Substitutions in an antibody Fv designed against a DeoR-like sensor domain protein

The target was a Lactobacillus protein containing a DeoR-like transcriptional repressor C-terminal sensor domain.

Target sequence: MIEYVKHFIATHFFSKFHARLAFIYPSTITTDGLYMADVEQTQIKRIMLVNSNIVLALIDHTKFNNNNDFVKLCDLDYLDYVITDRPISDDTILQALKKNRVNIIYKKLGGIL

Starting Fv, numbered sequentially along each of the heavy and light chains: VH: QVQLQESGPGLVKPSETLSLTCTVSGFSISDYDLHWVRQAPGKGLEWLGVIYDNGKTDYNTPFTSRLTISVDTSKNQFSLKLSSVTAADTAVYYCARAEVYAFDHWGQGTLVTVSS VL: EIVLTQSPDFQSVTPKEKVTITCRASQSVGLYLHWYQQKPDQSPKLLIKHANKLNSGIPSRFSGSGSGTDFTLTINSLEAEDAATYYCQQTLESPLTFGQGTKLEIK

Here is the predicted structure of the unmutated complex.
């Protein structure tokens, strides 16, 4: 699972090896942003966001619009890429990601996160 | 349509308490750090303090004994109280939200004059 | 307390020219440095966050660079609407501080 994602990232981003990358595994993505499980993870990821050139969110299809009490990390405009296992079926999230110029990458990764 | 709007009395007498409310819309105040900043007429920006998304506060050193920042999540509001004011507290007061440390949205500002 | 010193205090500039404003911190702030624009009788507006990242909705003629103690805001091809006062801000440590401001006006 992780090895497949590493290969995909290496294949698509090898020309940017000087860039600092932030890999975010959010608990959910909504039209309002990225959410994390707790305050500690959120604080660590915010530091990563300040210090990174490229931000990638890795999330499976079950976690879009997940209605849980998570901690907000940031708005969608911090994202450069969303990597997910299936085409996004929720049109409102899809349009919000496109409005924020987020590149969406689909792979048959099955439970990547 | 993120908006912040300051409200409160524009005139406060010396030695009394300056009290302002920031009403927000388009976001939940529990999702962001919330700041107060002021600007004396013709002067630069001065940070007053913050209330973090976990409810903790941090105040600029000159204000630690006089300043209280609080939140009312049910009204989507946060407030500032500055006690024992003098003419030196005359300023435009701004509320602002911070996202990943940057103040990405500010209120319109409200002038508070401290005068007898 | 981290002191931010901007340069110049004031600059009169011809439209379509390149403008450079500097901010120097008394100690390293890493990338925790932000730039704001304030027009007369308006609230500040975020231009650049984290030293070099353009805020959403800000024209691409604005850019930021630097890290640590020395930072630069650049306006490529100045427009009349860019007449304003510009502030840098550090958010690495409390108390949060602003530079004294740089007033920019159009010739």
């Amino acid at each position: 699972m992780i090895e497949y994602v590493k290969h995909f990232i290496a294949t698509h981003f090898f020309s940017k090896f000087h860039a600092r990358l932030a890999f975010i595994y959010p608990s959910t993505i909504t039209t309002d942003g990225l959410y994390m499980a707790d305050v500690e993870q959120t604080q660590i990821k915010r530091i990563m966001l300040v210090n990174s050139n490229i931000v990638l969110a890795l999330i499976d299809h079950t976690k879009f619009n997940n209605n849980n009490d998570f901690v907000k990390l940031c708005d969608l405009d911090y994202l450069d890429y969303v990597i997910t296992d299936r085409p996004i079926s929720d049109d409102t999230i899809l349009q919000a990601l496109k409005k924020n110029r987020v590149n969406i990458i689909y792979k048959k990764l099955g439970g990547i996160l | 349509q993120v908006q912040l709007q300051e409200s409160g009395p524009g005139l406060v007498k010396p030695s009394e308490t300056l009290s302002l409310t920031c009403t927000v819309s388009g976001f939940s105040i529990s999702d962001y750090d919330l700041h107060w900043v002021r600007q004396a007429p013709g002067k630069g920006l001065e940070w007053l303090g913050v209330i973090y998304d976990n409810g903790k506060t941090d105040y600029n050193t000159p204000f630690t004994s006089r300043l209280t920042i609080s939140v009312d999540t049910s009204k989507n509001q946060f407030s500032l109280k500055l006690s024992s004011v003098t003419a030196a507290d005359t300023a435009v007061y701004y509320c602002a939200r911070a996202e990943v440390y940057a103040f990405d949205h500010w209120g319109q500002g409200t002038l508070v004059t401290v005068s007898s | 307390e981290i002191v931010l010193t901007q340069s110049p205090d004031f600059q009169s500039v011809t439209p379509k020219e390149k403008v450079t404003i500097t901010c120097r911190a008394s100690q390293s702030v890493g990338l925790y440095l932000h730039w704001y624009q304030q027009k007369p009788d308006q609230s500040p507006k975020l231009l650049i966050k984290h030293a070099n990242k353009l805020n959403s909705g800000i024209p691409s003629r604005f850019s930021g660079s630097g890290s640590g103690t020395d930072f630069t805001l650049t306006i490529n091809s100045l427009e009349a609407e860019d007449a304003a006062t510009y502030y840098c801000q550090q958010t690495l440590e409390s108390p949060l501080t602003f530079g004294q401001g740089t007033k920019l006006e159009i010739k």

All structures and effects described here came from computation, not from experiment.

(1) The mutant bearing heavy Asp31→Asn, Glu99→Asp and Val100→Ile with light Leu31→Phe was predicted to underperform the starting Fv, which remained the template. In CDR-H3, Asp99 lost a hydrogen bond to the target Asp75 backbone but stayed near the like charges of target Asp75 and Asp77. Heavy Ile100 exchanged target Leu49 for Cys74, and heavy Tyr101 lost its packing against target Arg46 and Val50. These losses apparently outweighed gains such as a salt bridge from light Lys49 to target Asp77, although no single substitution could be blamed.

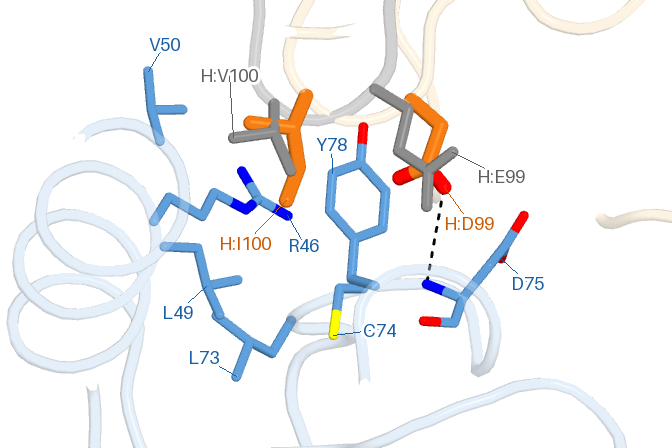
Heavy Val100→Ile and Glu99→Asp near target Arg46, Asp75 and Tyr78, with old side chains gray, new ones orange and target residues blue. Throughout, dashed lines are the polar contacts of just the one model drawn; the text counts only contacts that most of the models share.

(2) For heavy Asp31→Asn with light Leu31→Arg, the prediction was essentially no change in binding. Heavy Asn31 rested against target Lys72 as the aspartate had. In CDR-L1, Arg31 replaced packing against target Val50 with hydrogen bonds to the Val50 and Ser52 backbone, possibly an even trade. Neither substitution was kept.

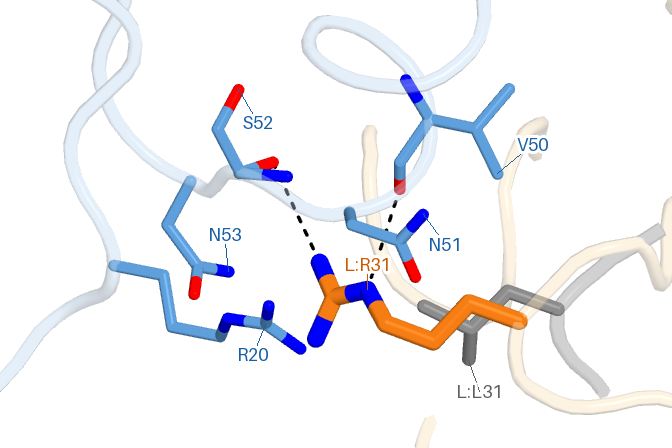
Light Leu31→Arg near target Val50, Asn51 and Ser52.

(3) Light Lys53→Arg: modelled binding held steady versus the template, which was retained. This CDR-L2 lysine had hydrogen-bonded to the backbone of target Leu49, Val50 and Ser52. Arginine instead bonded to the backbone of target Tyr78 and lay against that residue, suggesting that either long cation could find backbone partners here.

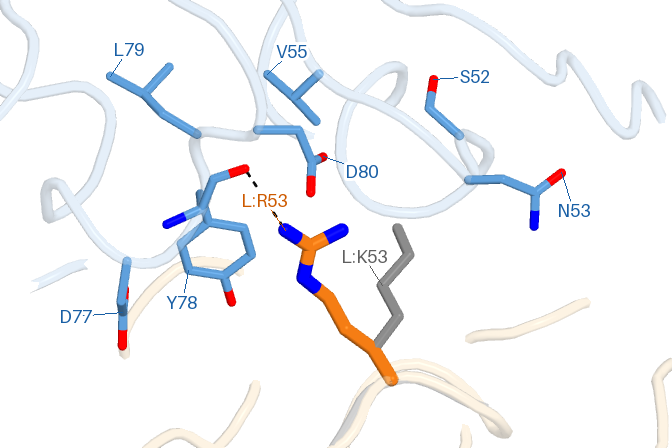
Light Lys53→Arg near target Ser52 and Tyr78, with the template superposed on the mutant's pose.

(4) The computed effect of heavy Asp53→Glu and Asn54→Phe on binding, judged against the template, was an improvement. In CDR-H2, Glu53 preserved the salt bridge to target Arg46, while Phe54 reached target Val39, where asparagine had made no stable contact. Covering this hydrophobic helix residue with a ring plausibly helped, but the substitutions were not tested separately. This mutant became the template.

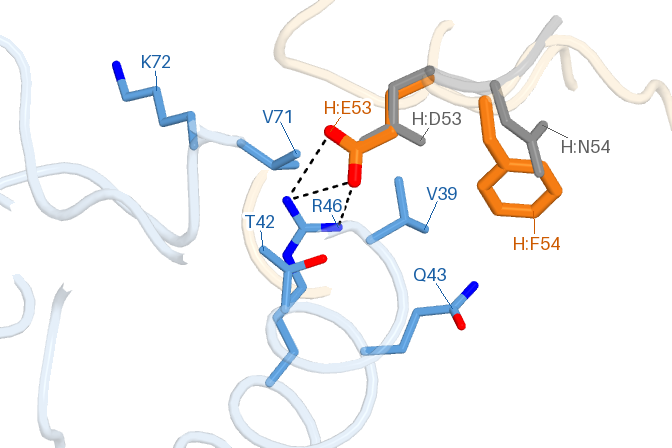
Heavy Asp53→Glu and Asn54→Phe near target Val39, Gln43 and Arg46.

(5) The model suggested that heavy Tyr32→Ile left affinity lower than before. The CDR-H1 tyrosine had hydrogen-bonded to target Lys72 and Asp75 and packed against Lys72. Isoleucine, shorter and without a hydroxyl, made no lasting contact, and heavy Arg97 now lay near the like charge of target Lys72. A new hydrogen bond from heavy Glu53 to target Gln43 evidently did not compensate, and the mutant was dropped.

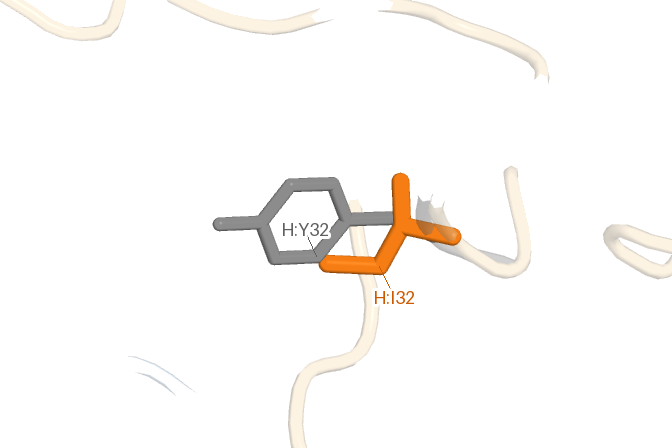
Heavy Tyr32→Ile, with the template superposed on the mutant's pose and no target residue near enough to draw.

(6) Following heavy Tyr32→Lys, predicted affinity decreased sharply relative to the template. The mutant could not be placed reliably on the target and was discarded. Lysine presumably sacrificed the tyrosine's interactions while adding positive charge near target Lys72, which could explain why it fared worse than isoleucine.

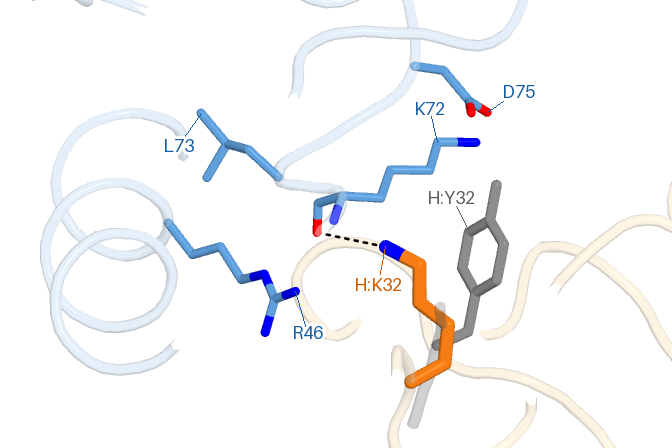
Heavy Tyr32→Lys near target Arg46, Lys72 and Asp75.

(7) The binder bearing heavy Glu99→Asn was predicted to outperform the template. Asparagine gave up the hydrogen bond to the target Asp75 backbone, but kept the packing against target Asp75 and Tyr78 and the bond from its own backbone to Tyr78. The likely benefit was removal of a negative charge beside target Asp75 and Asp77, a repulsion that the aspartate of mutant 1 had preserved. Light Lys49 also gained a salt bridge to target Asp77, and heavy Tyr32 and Val100 gained packing against target Asp75 and Cys74, respectively. The substitution was carried forward.

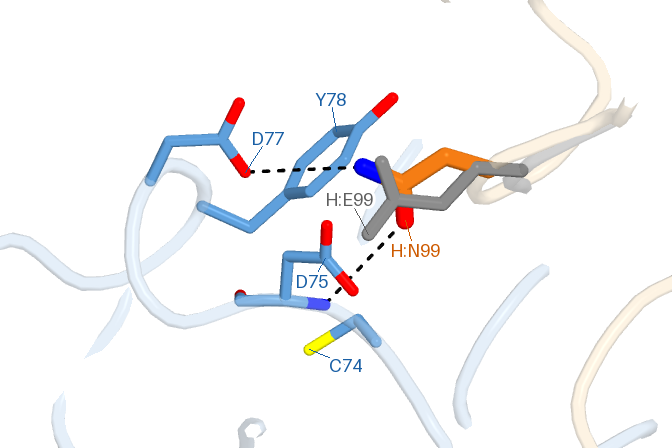
Heavy Glu99→Asn near target Asp75, Asp77 and Tyr78.

(8) For heavy Val100→Ile, the prediction was weaker binding. Valine had fitted among target Arg46, Leu49, Cys74 and Tyr78. Isoleucine lost the Cys74 contact, heavy Tyr32 and Asn99 stopped packing against target Asp75, and heavy Tyr101 left target Arg46. One extra carbon may have been enough to displace neighbors at a snug site. Valine was retained.

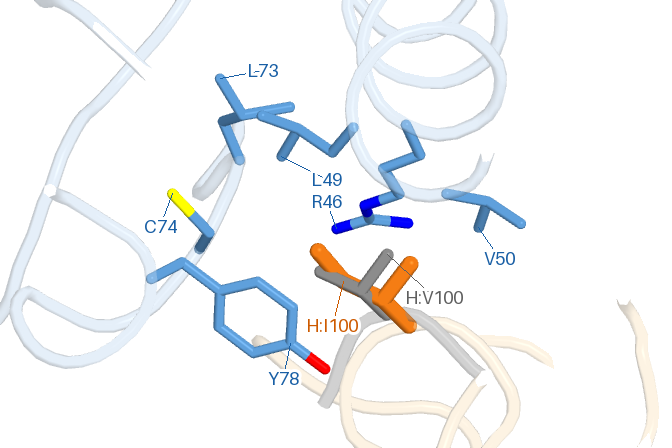
Heavy Val100→Ile near target Arg46, Leu49, Cys74 and Tyr78.

(9) Light Asn52→Thr: computed binding stayed about level with the template. Neither side chain engaged the target consistently from this CDR-L2 position, and the loss of a hydrogen bond from light Lys53 to the target Val50 backbone had no evident cost. The template was unchanged.

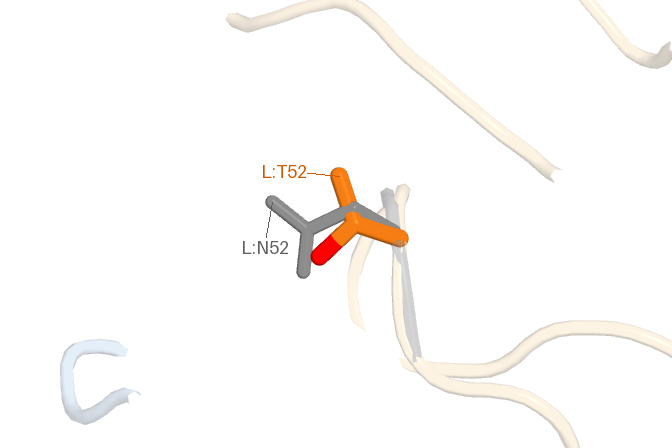
Light Asn52→Thr, with no target residue near enough to draw.

(10) The effect of heavy Asp31→Pro, Arg97→Lys and Asn99→Arg with light Leu31→Gly was a large reduction in predicted binding. No dependable complex emerged, and none of the four was kept. In the template, heavy Asp31 touched target Lys72, heavy Arg97 and Asn99 both engaged target Asp75, and light Leu31 only grazed the target. Disruption around Asp75 was one possible cause, and altered loop shape from proline or glycine was another.

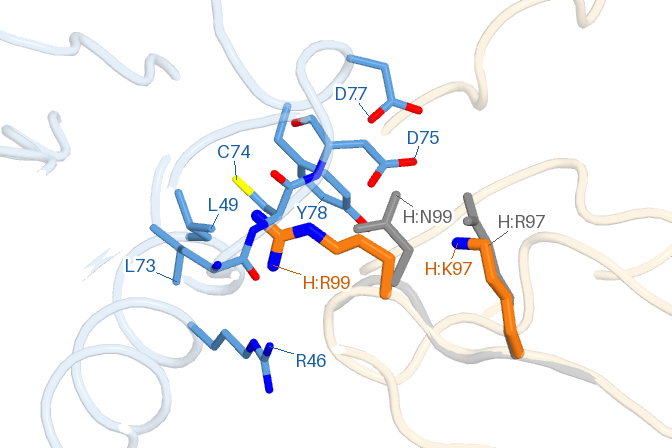
Heavy Asn99→Arg and Arg97→Lys superposed on the template's pose, near target Asp75, Asp77 and Tyr78.

(11) The model suggested that light Lys49→Glu left affinity far lower than before. This framework lysine had formed a salt bridge with target Asp77 and lain against target Tyr78. The mutant's binding geometry was unresolved, but charge reversal probably turned attraction into repulsion. Lysine was retained.

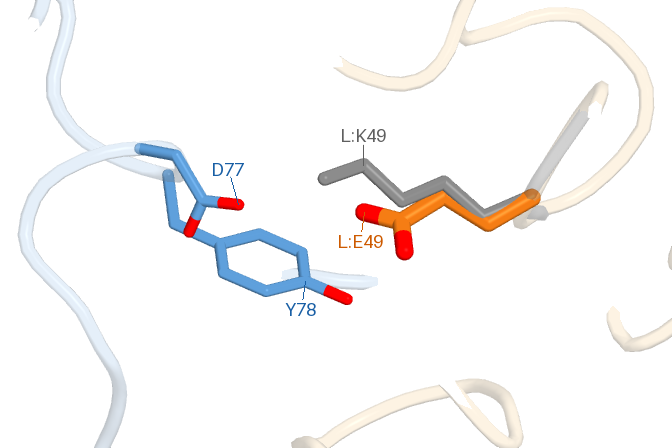
Light Lys49→Glu superposed on the template's pose, near target Asp77 and Tyr78.

(12) Following heavy Phe54→Trp and Tyr101→Asp with light Asn52→Thr and Lys53→Arg, predicted affinity increased over the template. The larger ring of heavy Trp54 covered target Gln43 as well as Val39. Heavy Asp101 gave up the tyrosine's packing against target Arg46 and Val50 and only brushed Tyr78. Light Arg53 kept just the backbone bond to target Ser52, and light Thr52 remained unengaged. The Fv also shifted, gaining a salt bridge from heavy Asp33 to target Arg46 and hydrogen bonds from heavy Asp31 to target Tyr35 and from light Ser28 to the target Ala10 backbone, while losing some packing at target Lys72 and Leu49. The benefit may have come from this repositioning and could not be assigned to one substitution. All four entered the template.

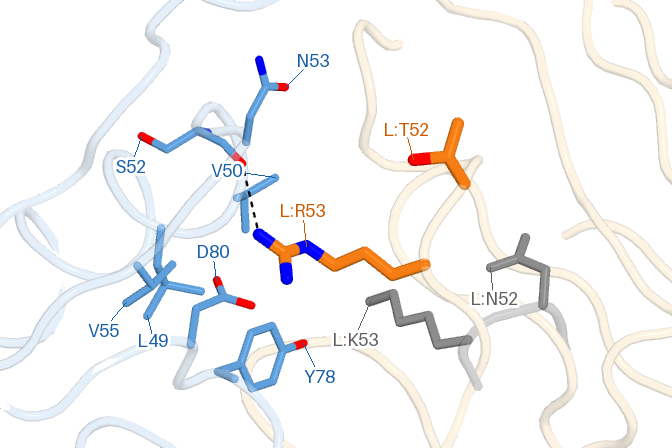
Light Lys53→Arg and Asn52→Thr near target Val50, Ser52 and Tyr78.

(13) The mutant bearing heavy Arg97→Tyr and Asn99→Trp with light Leu92→Tyr and Glu93→Ser was predicted to underperform the template by a wide margin. It yielded no trustworthy pose and was set aside. Tyrosine could not reproduce the salt bridge from heavy Arg97 to target Asp75, and tryptophan may have crowded the site where heavy Asn99 now bonded to target Asp75, Asp77 and Tyr78. The CDR-L3 changes also put contacts with target Lys6, His7 and Ala10 at risk.

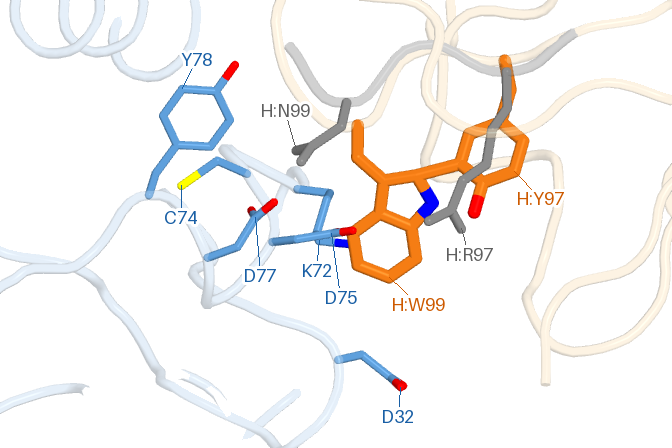
Heavy Asn99→Trp and Arg97→Tyr superposed on the template's pose, near target Asp75, Asp77 and Tyr78.

(14) For light Tyr32→Phe, the expected result was poorer binding. This CDR-L1 tyrosine had hydrogen-bonded to target Asn51 and packed against target Lys6, Ala10 and Val50, whereas phenylalanine kept only Val50. Light Ser28 and Leu92 also lost contact with target Ala10, and light Glu93 lost its bond to target His7. The hydroxyl thus appeared to hold the light chain against the target's N-terminal helix, and tyrosine was kept.

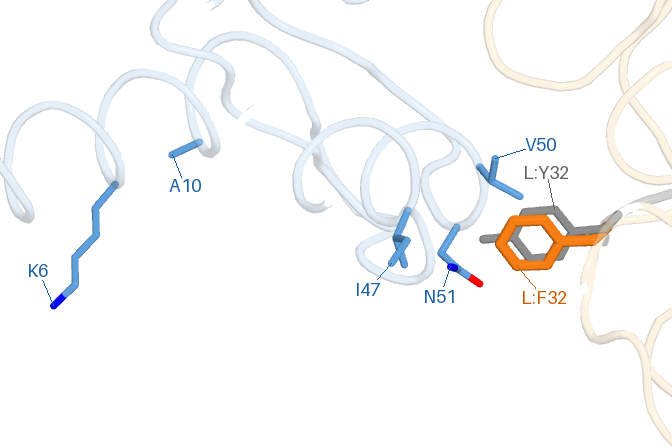
Light Tyr32→Phe near target Lys6, Ala10, Val50 and Asn51.

(15) Heavy Glu53→Asp, Asn99→Val and Val100→Tyr with light Glu93→Arg: modelled binding deteriorated greatly versus the template. Contacts could not be assigned with confidence, and the mutant was rejected. At heavy 99, valine lacked the hydrogen-bonding amide, and at heavy 100, tyrosine was probably too bulky. The other substitutions might have disturbed bonds to the target Lys72 backbone and target His7.

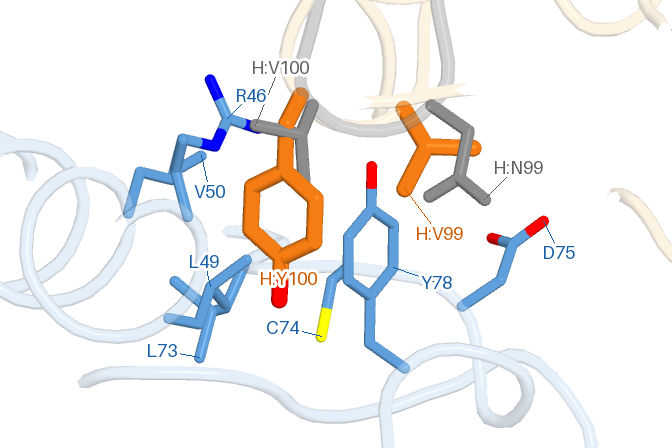
Heavy Val100→Tyr and Asn99→Val superposed on the template's pose, near target Arg46, Cys74, Asp75 and Tyr78.

(16) The computed effect of heavy Val100→Gln, judged against the template, was a large reduction in binding. Valine had nestled against target Arg46, Cys74 and Tyr78, whereas the mutant gave no reliable complex. A longer, polar side chain presumably suited this compact site even less than isoleucine had. Valine stayed.

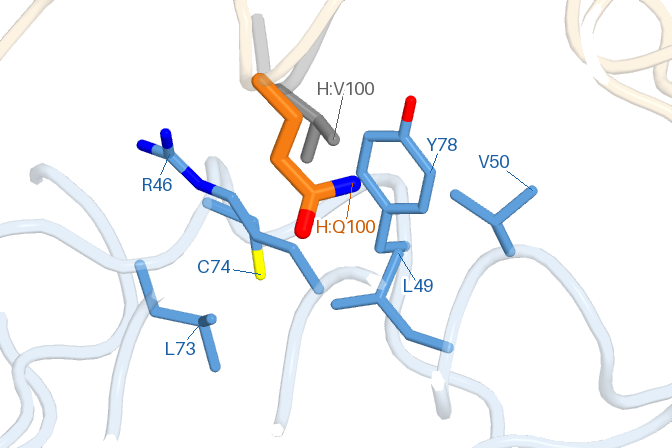
Heavy Val100→Gln superposed on the template's pose, near target Arg46, Cys74 and Tyr78.

Mutant 12 was the best design overall, with a confidently modelled interface and far better predicted binding than the starting Fv. It carried heavy Asp53→Glu, Asn54→Trp, Glu99→Asn and Tyr101→Asp, with light Asn52→Thr and Lys53→Arg.

Final sequence: VH: QVQLQESGPGLVKPSETLSLTCTVSGFSISDYDLHWVRQAPGKGLEWLGVIYEWGKTDYNTPFTSRLTISVDTSKNQFSLKLSSVTAADTAVYYCARANVDAFDHWGQGTLVTVSS VL: EIVLTQSPDFQSVTPKEKVTITCRASQSVGLYLHWYQQKPDQSPKLLIKHATRLNSGIPSRFSGSGSGTDFTLTINSLEAEDAATYYCQQTLESPLTFGQGTKLEIK

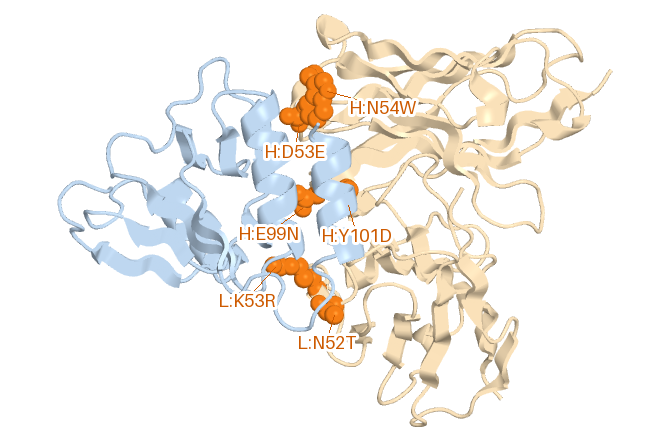
The final complex, with the target pale blue, the binder pale orange and side chains differing from the start shown as orange spheres.

The predictions favored meeting target Asp75 and Asp77 with positive charges at heavy 97 and light 49 and a small, neutral amide at heavy 99. They also favored a compact valine at heavy 100, acids at heavy 33 and 53 facing target Arg46, and tyrosine at position 32 of both chains for combined packing and hydrogen bonding. An aromatic ring at heavy 54, over target Val39, accompanied two improvements but was never tested alone. Light 52 and 53 tolerated conservative changes, and tyrosine at heavy 101 was dispensable in the shifted pose. The predictions disfavored acids at heavy 99 or light 49, the larger side chains tried at heavy 100, and replacement of either Tyr32.